The target was an MbcA/ParS/Xre antitoxin family protein from Pseudoalteromonas: MSDNVLDIAKLGQFCVKYFGNIENFNGWLDTPVLLFNGEPPRRYMNSIRGRELIKQAVNKLKYSHTA

The starting binder was a nanobody, numbered sequentially along its chain like the target: QVQLVESGGGLVQPGGSLRLSCAASGSLSSISLMGWYRQAPGKQRELVAHIDSDGDTDYADSVKGRFTISRDNAKNTVYLQMNSLKPEDTAVYYCNEQPIYYDEDSGYLKSERTSWGQGTQVTVSS

Here is the predicted structure of the unmutated complex.
């Protein structure tokens, strides 16, 4: 868990701009979403692959707003 | 804890260039979103550019291709190179830092409160 602390913080700085603030991102992490089989994305934060899935999900939100 | 000092503003002719500096009085957080914002009289403060600890940048549409944000970690300094300046760029420019960290015990990401310096005036006028 502590080995991931820096990488999770980097995920936060990448994602925060799409949620407005860190509180909103934390809230989204706790919200079950279909892309994660109805699970909260927070469940996926502690692995490299899980963080990539979170980035992909957030990028879809970004392109929805810009497209 | 960290104090930011903006400098490099001034009076410049249209088409000219300025480089703004934002120097930290201590070490910047290893994970932080650094940004330049501006506020013209009677307008809301708006994002100009930001840069994260991985060097990923983002720019307001009005400045893309003309402004470049960069950081020098050895000097704890963030720069804004402003080229092809227009009268519409006239504003007070502010720098900020938003540290982001992960609290393992709570499982939450956290950020320190950002603060704004006094800013530096940029005036583009013939």
């Amino acid at each position: 868990m502590s080995d991931n602390v820096l990488d999770i913080a980097k995920l936060g700085q990448f994602c925060v701009k799409y949620f407005g603030n860190i509180e909103n991102f934390n809230g989204w992490l706790d919200t079950p979403v279909l892309l994660f089989n109805g699970e909260p994305p927070r469940r996926y934060m502690n692995s490299i692959r899980g963080r990539e899935l979170i980035k992909q999900a957030v990028n879809k939100l970004k392109y929805s707003h810009t497209a | 804890q960290v104090q930011l000092v903006e400098s490099g503003g001034g009076l410049v002719q249209p088409g000219g260039s300025l480089r703004l500096s934002c120097a930290a009085s201590g070490s910047l957080s290893s994970i932080s979103l650094m940004g330049w914002y501006r506020q013209a009289p009677g307008k809301q403060r708006e994002l100009v550019a930001h840069i994260d600890s991985d060097g990923d940048t983002d720019y307001a549409d009005s400045v893309k291709g003309r402004f470049t944000i960069s950081r020098d970690n050895a000097k704890n300094t963030v720069y804004l190179q402003m080229n092809s300046l227009k009268p519409e760029d006239t504003a007070v420019y502010y720098c900020n830092e938003q540290p982001i960290y992960y609290d393992e015990d709570s499982g939450y990401l956290k950020s320190e409160r950002t603060s704004w310096g006094q800013g530096t005036q940029v005036t583009v006028s013939s």

All structures and outcomes described here were predicted rather than measured, and real binding may differ.

The first candidate combined I31R in CDR1 with Y102L in CDR3, and its predicted interface was far worse than that of the starting design. Binder I31 had rested against target A9, K10 and Q13, and binder Y102 against the hydrophobic target residues V5, I8 and M45. The mutant could not be placed reliably on the target. Arginine may have been repelled by target K10, but leucine also removed an aromatic ring, and the effects could not be separated.

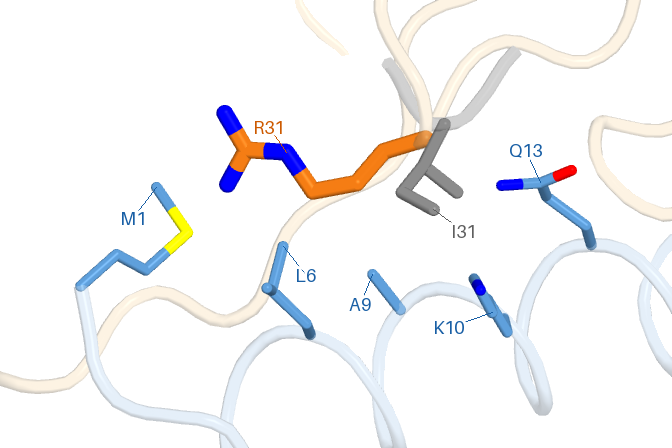
Binder mutation I31R near target A9, K10 and Q13, with the old side chain in gray, the new one in orange and target residues in blue. In every panel, a dashed line is a polar contact in that particular model; the text counts only contacts that most of the models share.

Carrying D54E in CDR2, the nanobody was predicted to bind more strongly than the starting design. The aspartate had formed a salt bridge with target K10. Glutamate kept that bridge and also packed against the lysine, probably because its extra methylene gave it more reach. This candidate became the baseline, the design to which further mutations were added.

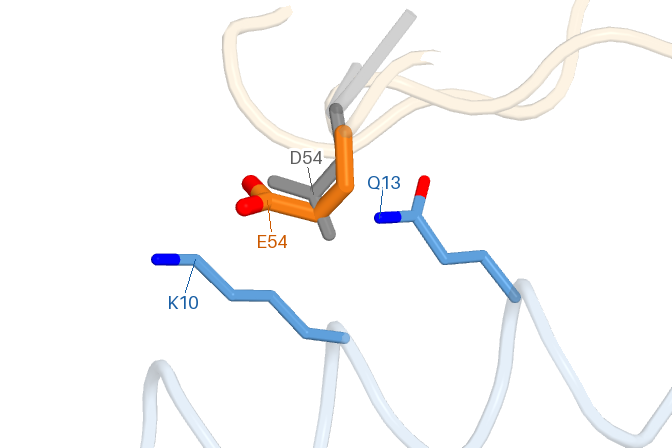
Binder mutation D54E beside target K10 and Q13.

When Y108R and K110R were applied to CDR3, predicted binding stayed about the same, and the baseline was retained. Binder Y108 had lain against target N26 and R42. Arginine kept the N26 contact and formed a salt bridge with target E23, but brought a positive charge close to target R42, which may have offset the gain. Binder position 110 only grazed target I22 with either residue, and binder D52 lost a salt bridge to target K17.

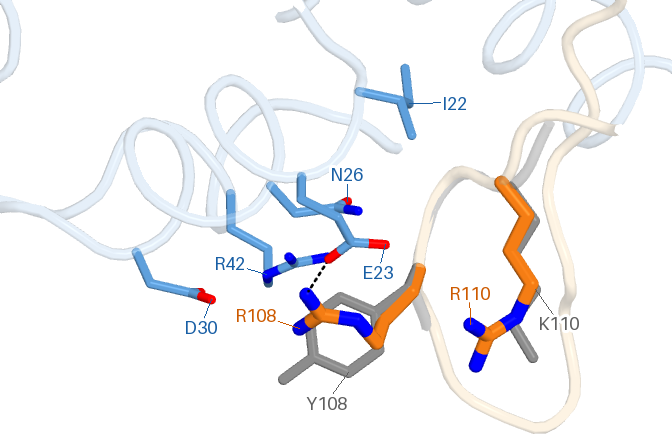
Binder mutations Y108R and K110R with target I22, E23, N26, D30 and R42.

Benchmarked against the baseline, the candidate with D58S and Y102V ranked lower for predicted binding and was dropped. In CDR2, serine gave up the salt bridge from binder D58 to target K62 and lay against target K17 and Y18. Valine at binder position 102 touched target I8 and A9 but no longer reached V5 or M45, and binder L109 lost contact with target I22. Any of these losses could have outweighed a new hydrogen bond from binder Y108 to target D30.

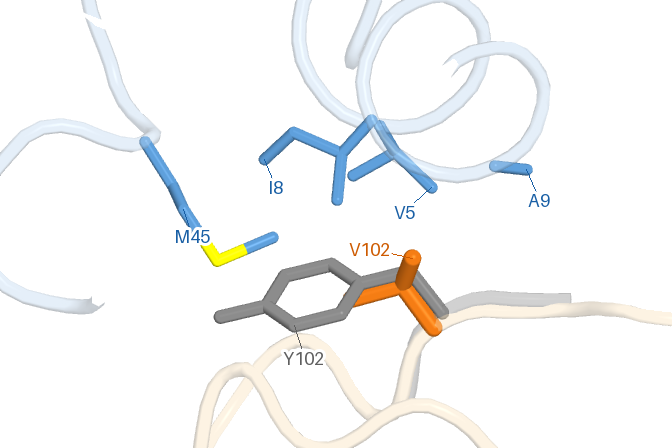
Binder mutation Y102V with target V5, I8, A9 and M45.

The complex formed with L28I and Y108R was predicted to be about as tight as that of the baseline, which stayed in place. Binder position 28, in CDR1, made no lasting contact with either side chain. Binder R108 now bridged to both target E23 and D30, yet it remained near target R42. The added salt bridges may only have compensated for that repulsion and for the lost tyrosine packing.

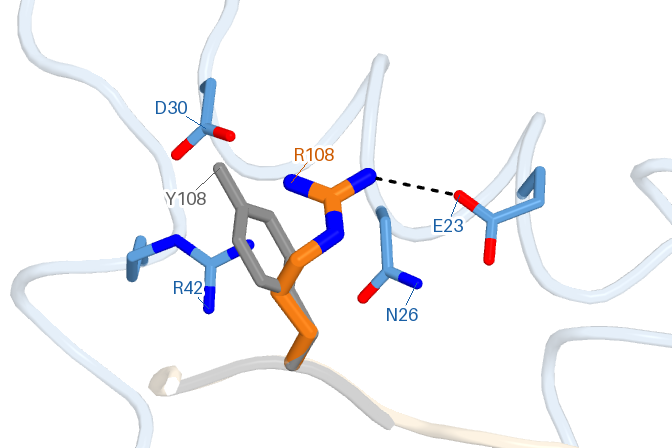
Binder mutation Y108R among target E23, N26, D30 and R42.

The pair I100A and Y108D, both in CDR3, greatly worsened predicted binding and was discarded. Binder I100 had sat against target G12 and Q13, where a helical glycine leaves room for a bulky partner. Alanine would fill little of that space, while aspartate at binder position 108 would lie near the acidic target residues E23 and D30. No dependable bound structure emerged, so both explanations remained inferences.

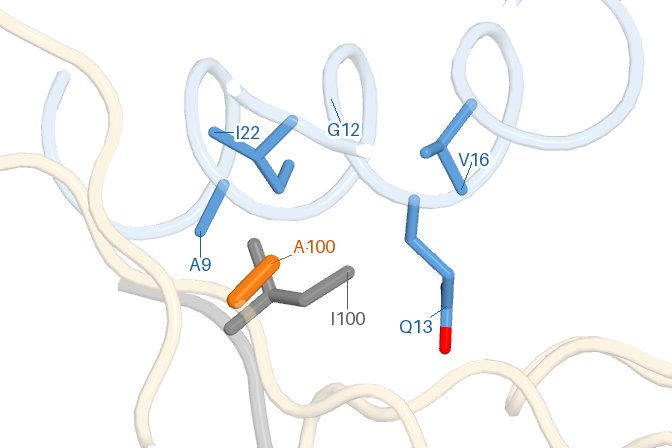
Binder mutation I100A with target A9, G12, Q13, V16 and I22.

With Y101W and Y102L, the predicted interface was about equal to that of the baseline, and neither was kept. Binder position 101 merely brushed target A9 before and after. Binder L102 held target V5 and I8 but lost M45, while binder S32, Y108 and S111 gained contacts with target Q13, D30 and I22, respectively. Leucine was thus tolerated here, casting more suspicion on I31R in the first candidate.

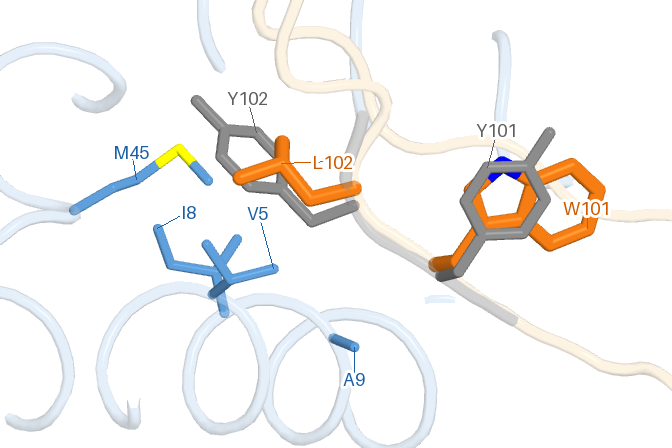
Binder mutations Y101W and Y102L with target V5, I8, A9 and M45.

Carrying L33I in CDR1 and P99A in CDR3, the nanobody was expected to be a stronger binder, and it became the baseline. Binder residue 33 shifted its packing from target K17 to Q13, whereas residue 99 had no persistent contact in either form. Binder S32 gained a backbone hydrogen bond to target Q13 and binder I100 reached target A9, although binder D52 lost its bridge to target K17. The loops may have settled better around target Q13, but neither mutation could be credited alone.

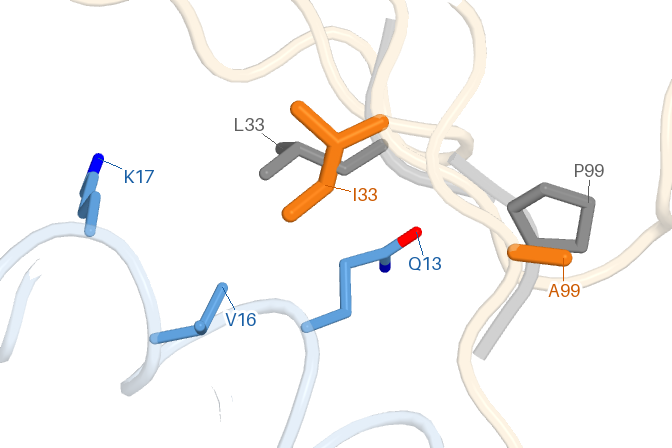
Binder mutations L33I and P99A with target Q13, V16 and K17.

When E104Y was applied to CDR3, predicted binding was essentially unchanged, and the mutation was left out. The glutamate had packed against target V5, and the tyrosine lay against target M1 instead. One peripheral contact had apparently been exchanged for another of similar value.

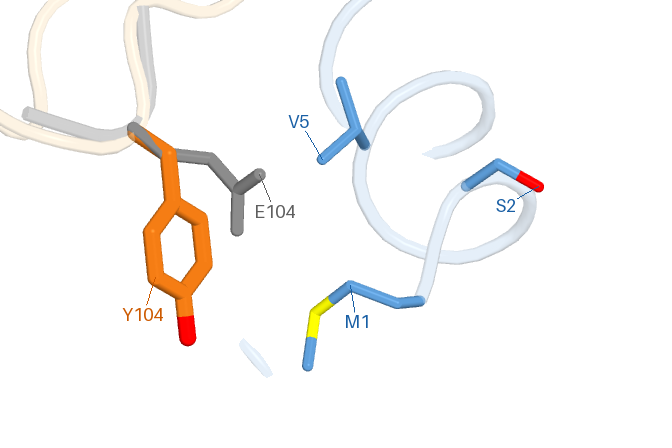
Binder mutation E104Y near target M1, S2 and V5.

The candidate with E54M and I100V ranked below the baseline for predicted binding and was set aside. In this baseline binder E54 only skimmed target K10 and Q13, as did methionine, though the negative charge was now gone. Valine, one carbon smaller than isoleucine, kept target G12 and Q13 but lost A9 and I22. That thinner packing was a plausible cause, and the return of the bridge from binder D52 to target K17 did not make up the deficit.

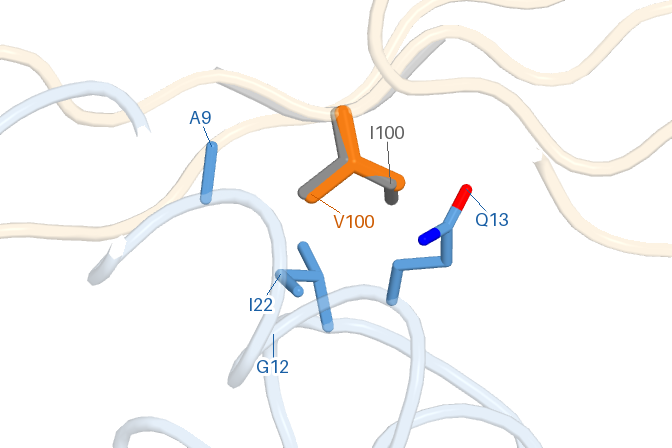
Binder mutation I100V with target A9, G12, Q13 and I22.

The complex bearing D58N and E112D was predicted to be looser, so the baseline stood. Binder residue 58 lay against target K17 in both forms, and residue 112, in CDR3, made no regular contact. Binder H50, D52 and D56 gained contacts around target F14 and K17, while binder I100 lost target A9. Removing a negative charge beside a lysine may have mattered, but the contacts gave no clear explanation.

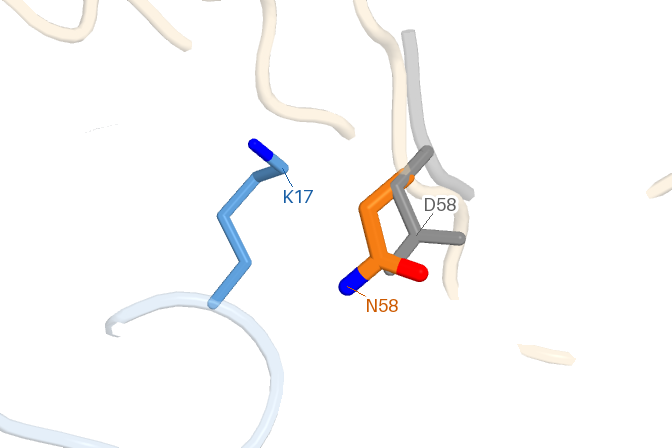
Binder mutation D58N beside target K17.

On its own, I100A greatly worsened predicted binding and was rejected. The isoleucine had spanned target A9, G12, Q13 and I22, and with alanine no reliable complex could be modelled. This mutation was therefore enough to disrupt the predicted interface, most likely by leaving a gap over target G12.

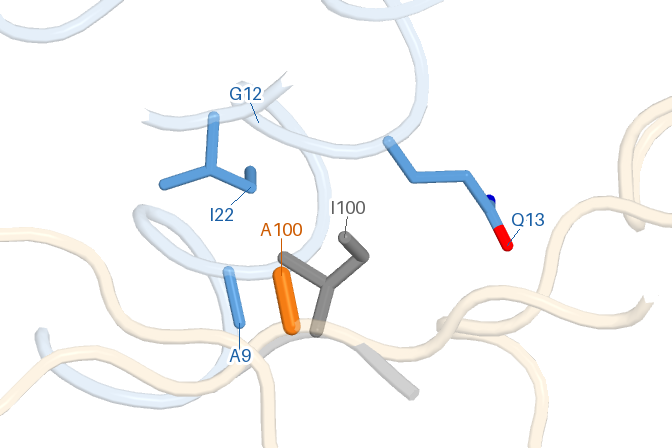
Binder mutation I100A with target A9, G12, Q13 and I22.

With S53G in CDR2 and Y108I, the predicted interface was worse than that of the baseline, and both were dropped. Binder S53 had hydrogen-bonded to target Q13 through backbone and side chain, and glycine kept only the backbone bond. Isoleucine at binder position 108 hardly reached target N26 and R42, while binder I31 slid from target A9 and Q13 toward L6. Either mutation could have been responsible.

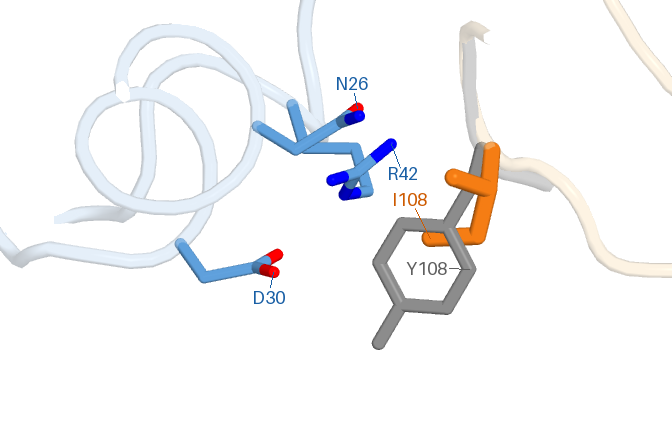
Binder mutation Y108I with target N26, D30 and R42.

Carrying S53T and E54Y, the nanobody was predicted to bind more weakly, and the baseline was kept. Threonine preserved the hydrogen bonding to target Q13, and tyrosine packed against target K10. Binder I31 gained target L6, but binder I100 lost target A9. The contacts explained little, although the added bulk or the lost charge near target K10 may have been unfavorable.

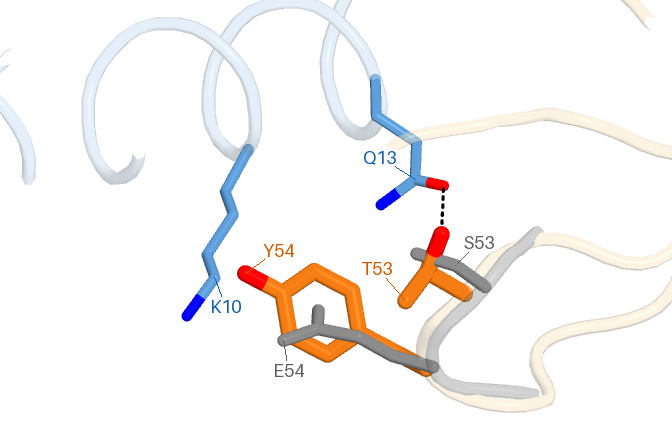
Binder mutations S53T and E54Y beside target K10 and Q13.

When I33L and Y102N were applied, predicted binding weakened greatly, and neither was adopted. Binder residue 33 moved back from target Q13 to K17. Binder S32 lost its hydrogen bond to target Q13, and binder I31 gained one but stopped packing on target K10 and Q13. Binder N102 retained only target I8. A small polar side chain probably suited this hydrophobic patch poorly, though the reversion may have contributed.

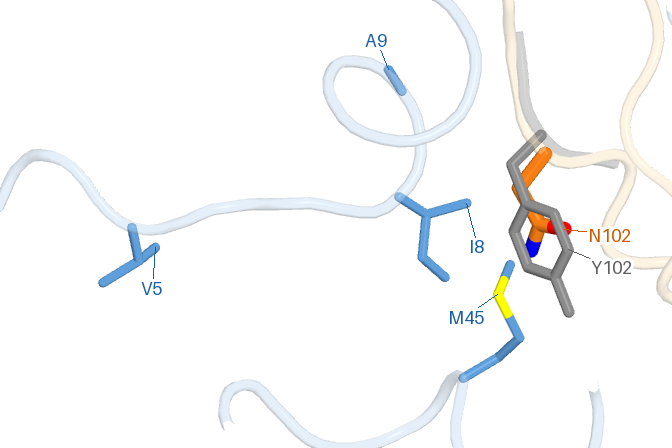
Binder mutation Y102N with target V5, I8, A9 and M45.

The candidate with Q98L and Y108R ranked above the baseline for predicted binding and replaced it. In CDR3, binder Q98 had grazed target V16, and leucine made no sustained contact. Binder R108 again bridged to target E23 and D30 and lay against N26, with target R42 close by. Because similar arginine contacts had brought no gain earlier, the improvement could have come from Q98L, the altered baseline or their combination.

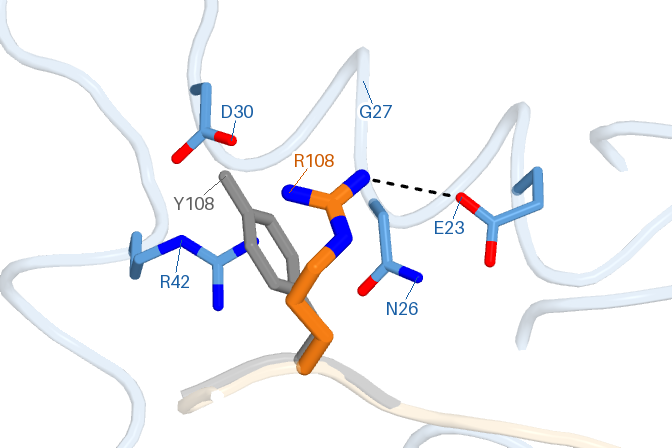
Binder mutation Y108R among target E23, N26, G27, D30 and R42.

This was the best design overall. It carried L33I, D54E, Q98L, P99A and Y108R, formed a confidently modelled interface and was predicted to bind far better than the starting nanobody.

Its sequence was: QVQLVESGGGLVQPGGSLRLSCAASGSLSSISIMGWYRQAPGKQRELVAHIDSEGDTDYADSVKGRFTISRDNAKNTVYLQMNSLKPEDTAVYYCNELAIYYDEDSGRLKSERTSWGQGTQVTVSS

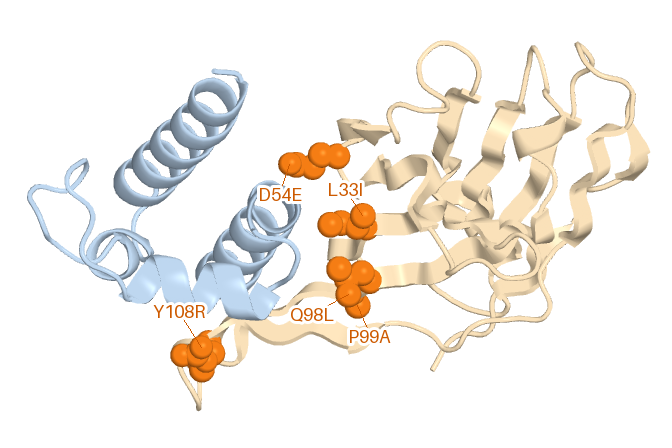
The final complex, with the target in pale blue, the binder in pale orange and side chains that differ from the start as orange spheres.

The predictions favored hydrophobic CDR3 side chains laid against the target's helices. Binder position 100 needed the bulk of isoleucine over target G12, and position 102 suited tyrosine, or possibly leucine, against target V5 and I8. Binder L109, which was never varied, covered target I8, G12, I22 and F25. Target Q13 was the polar focus, hydrogen-bonded by binder S32 and S53 and flanked by binder I31, I33 and D52. Glutamate was favored at binder position 54 near target K10, although its salt bridge did not persist, and position 108 accepted tyrosine or an arginine reaching target E23 and D30.

The clearest change to avoid was shrinking binder residue 100. With less certainty, since they came in pairs, the predictions also disfavored arginine at binder position 31, valine or asparagine at 102, aspartate or isoleucine at 108, replacement of S53, and loss of the acidic side chains at 54 and 58.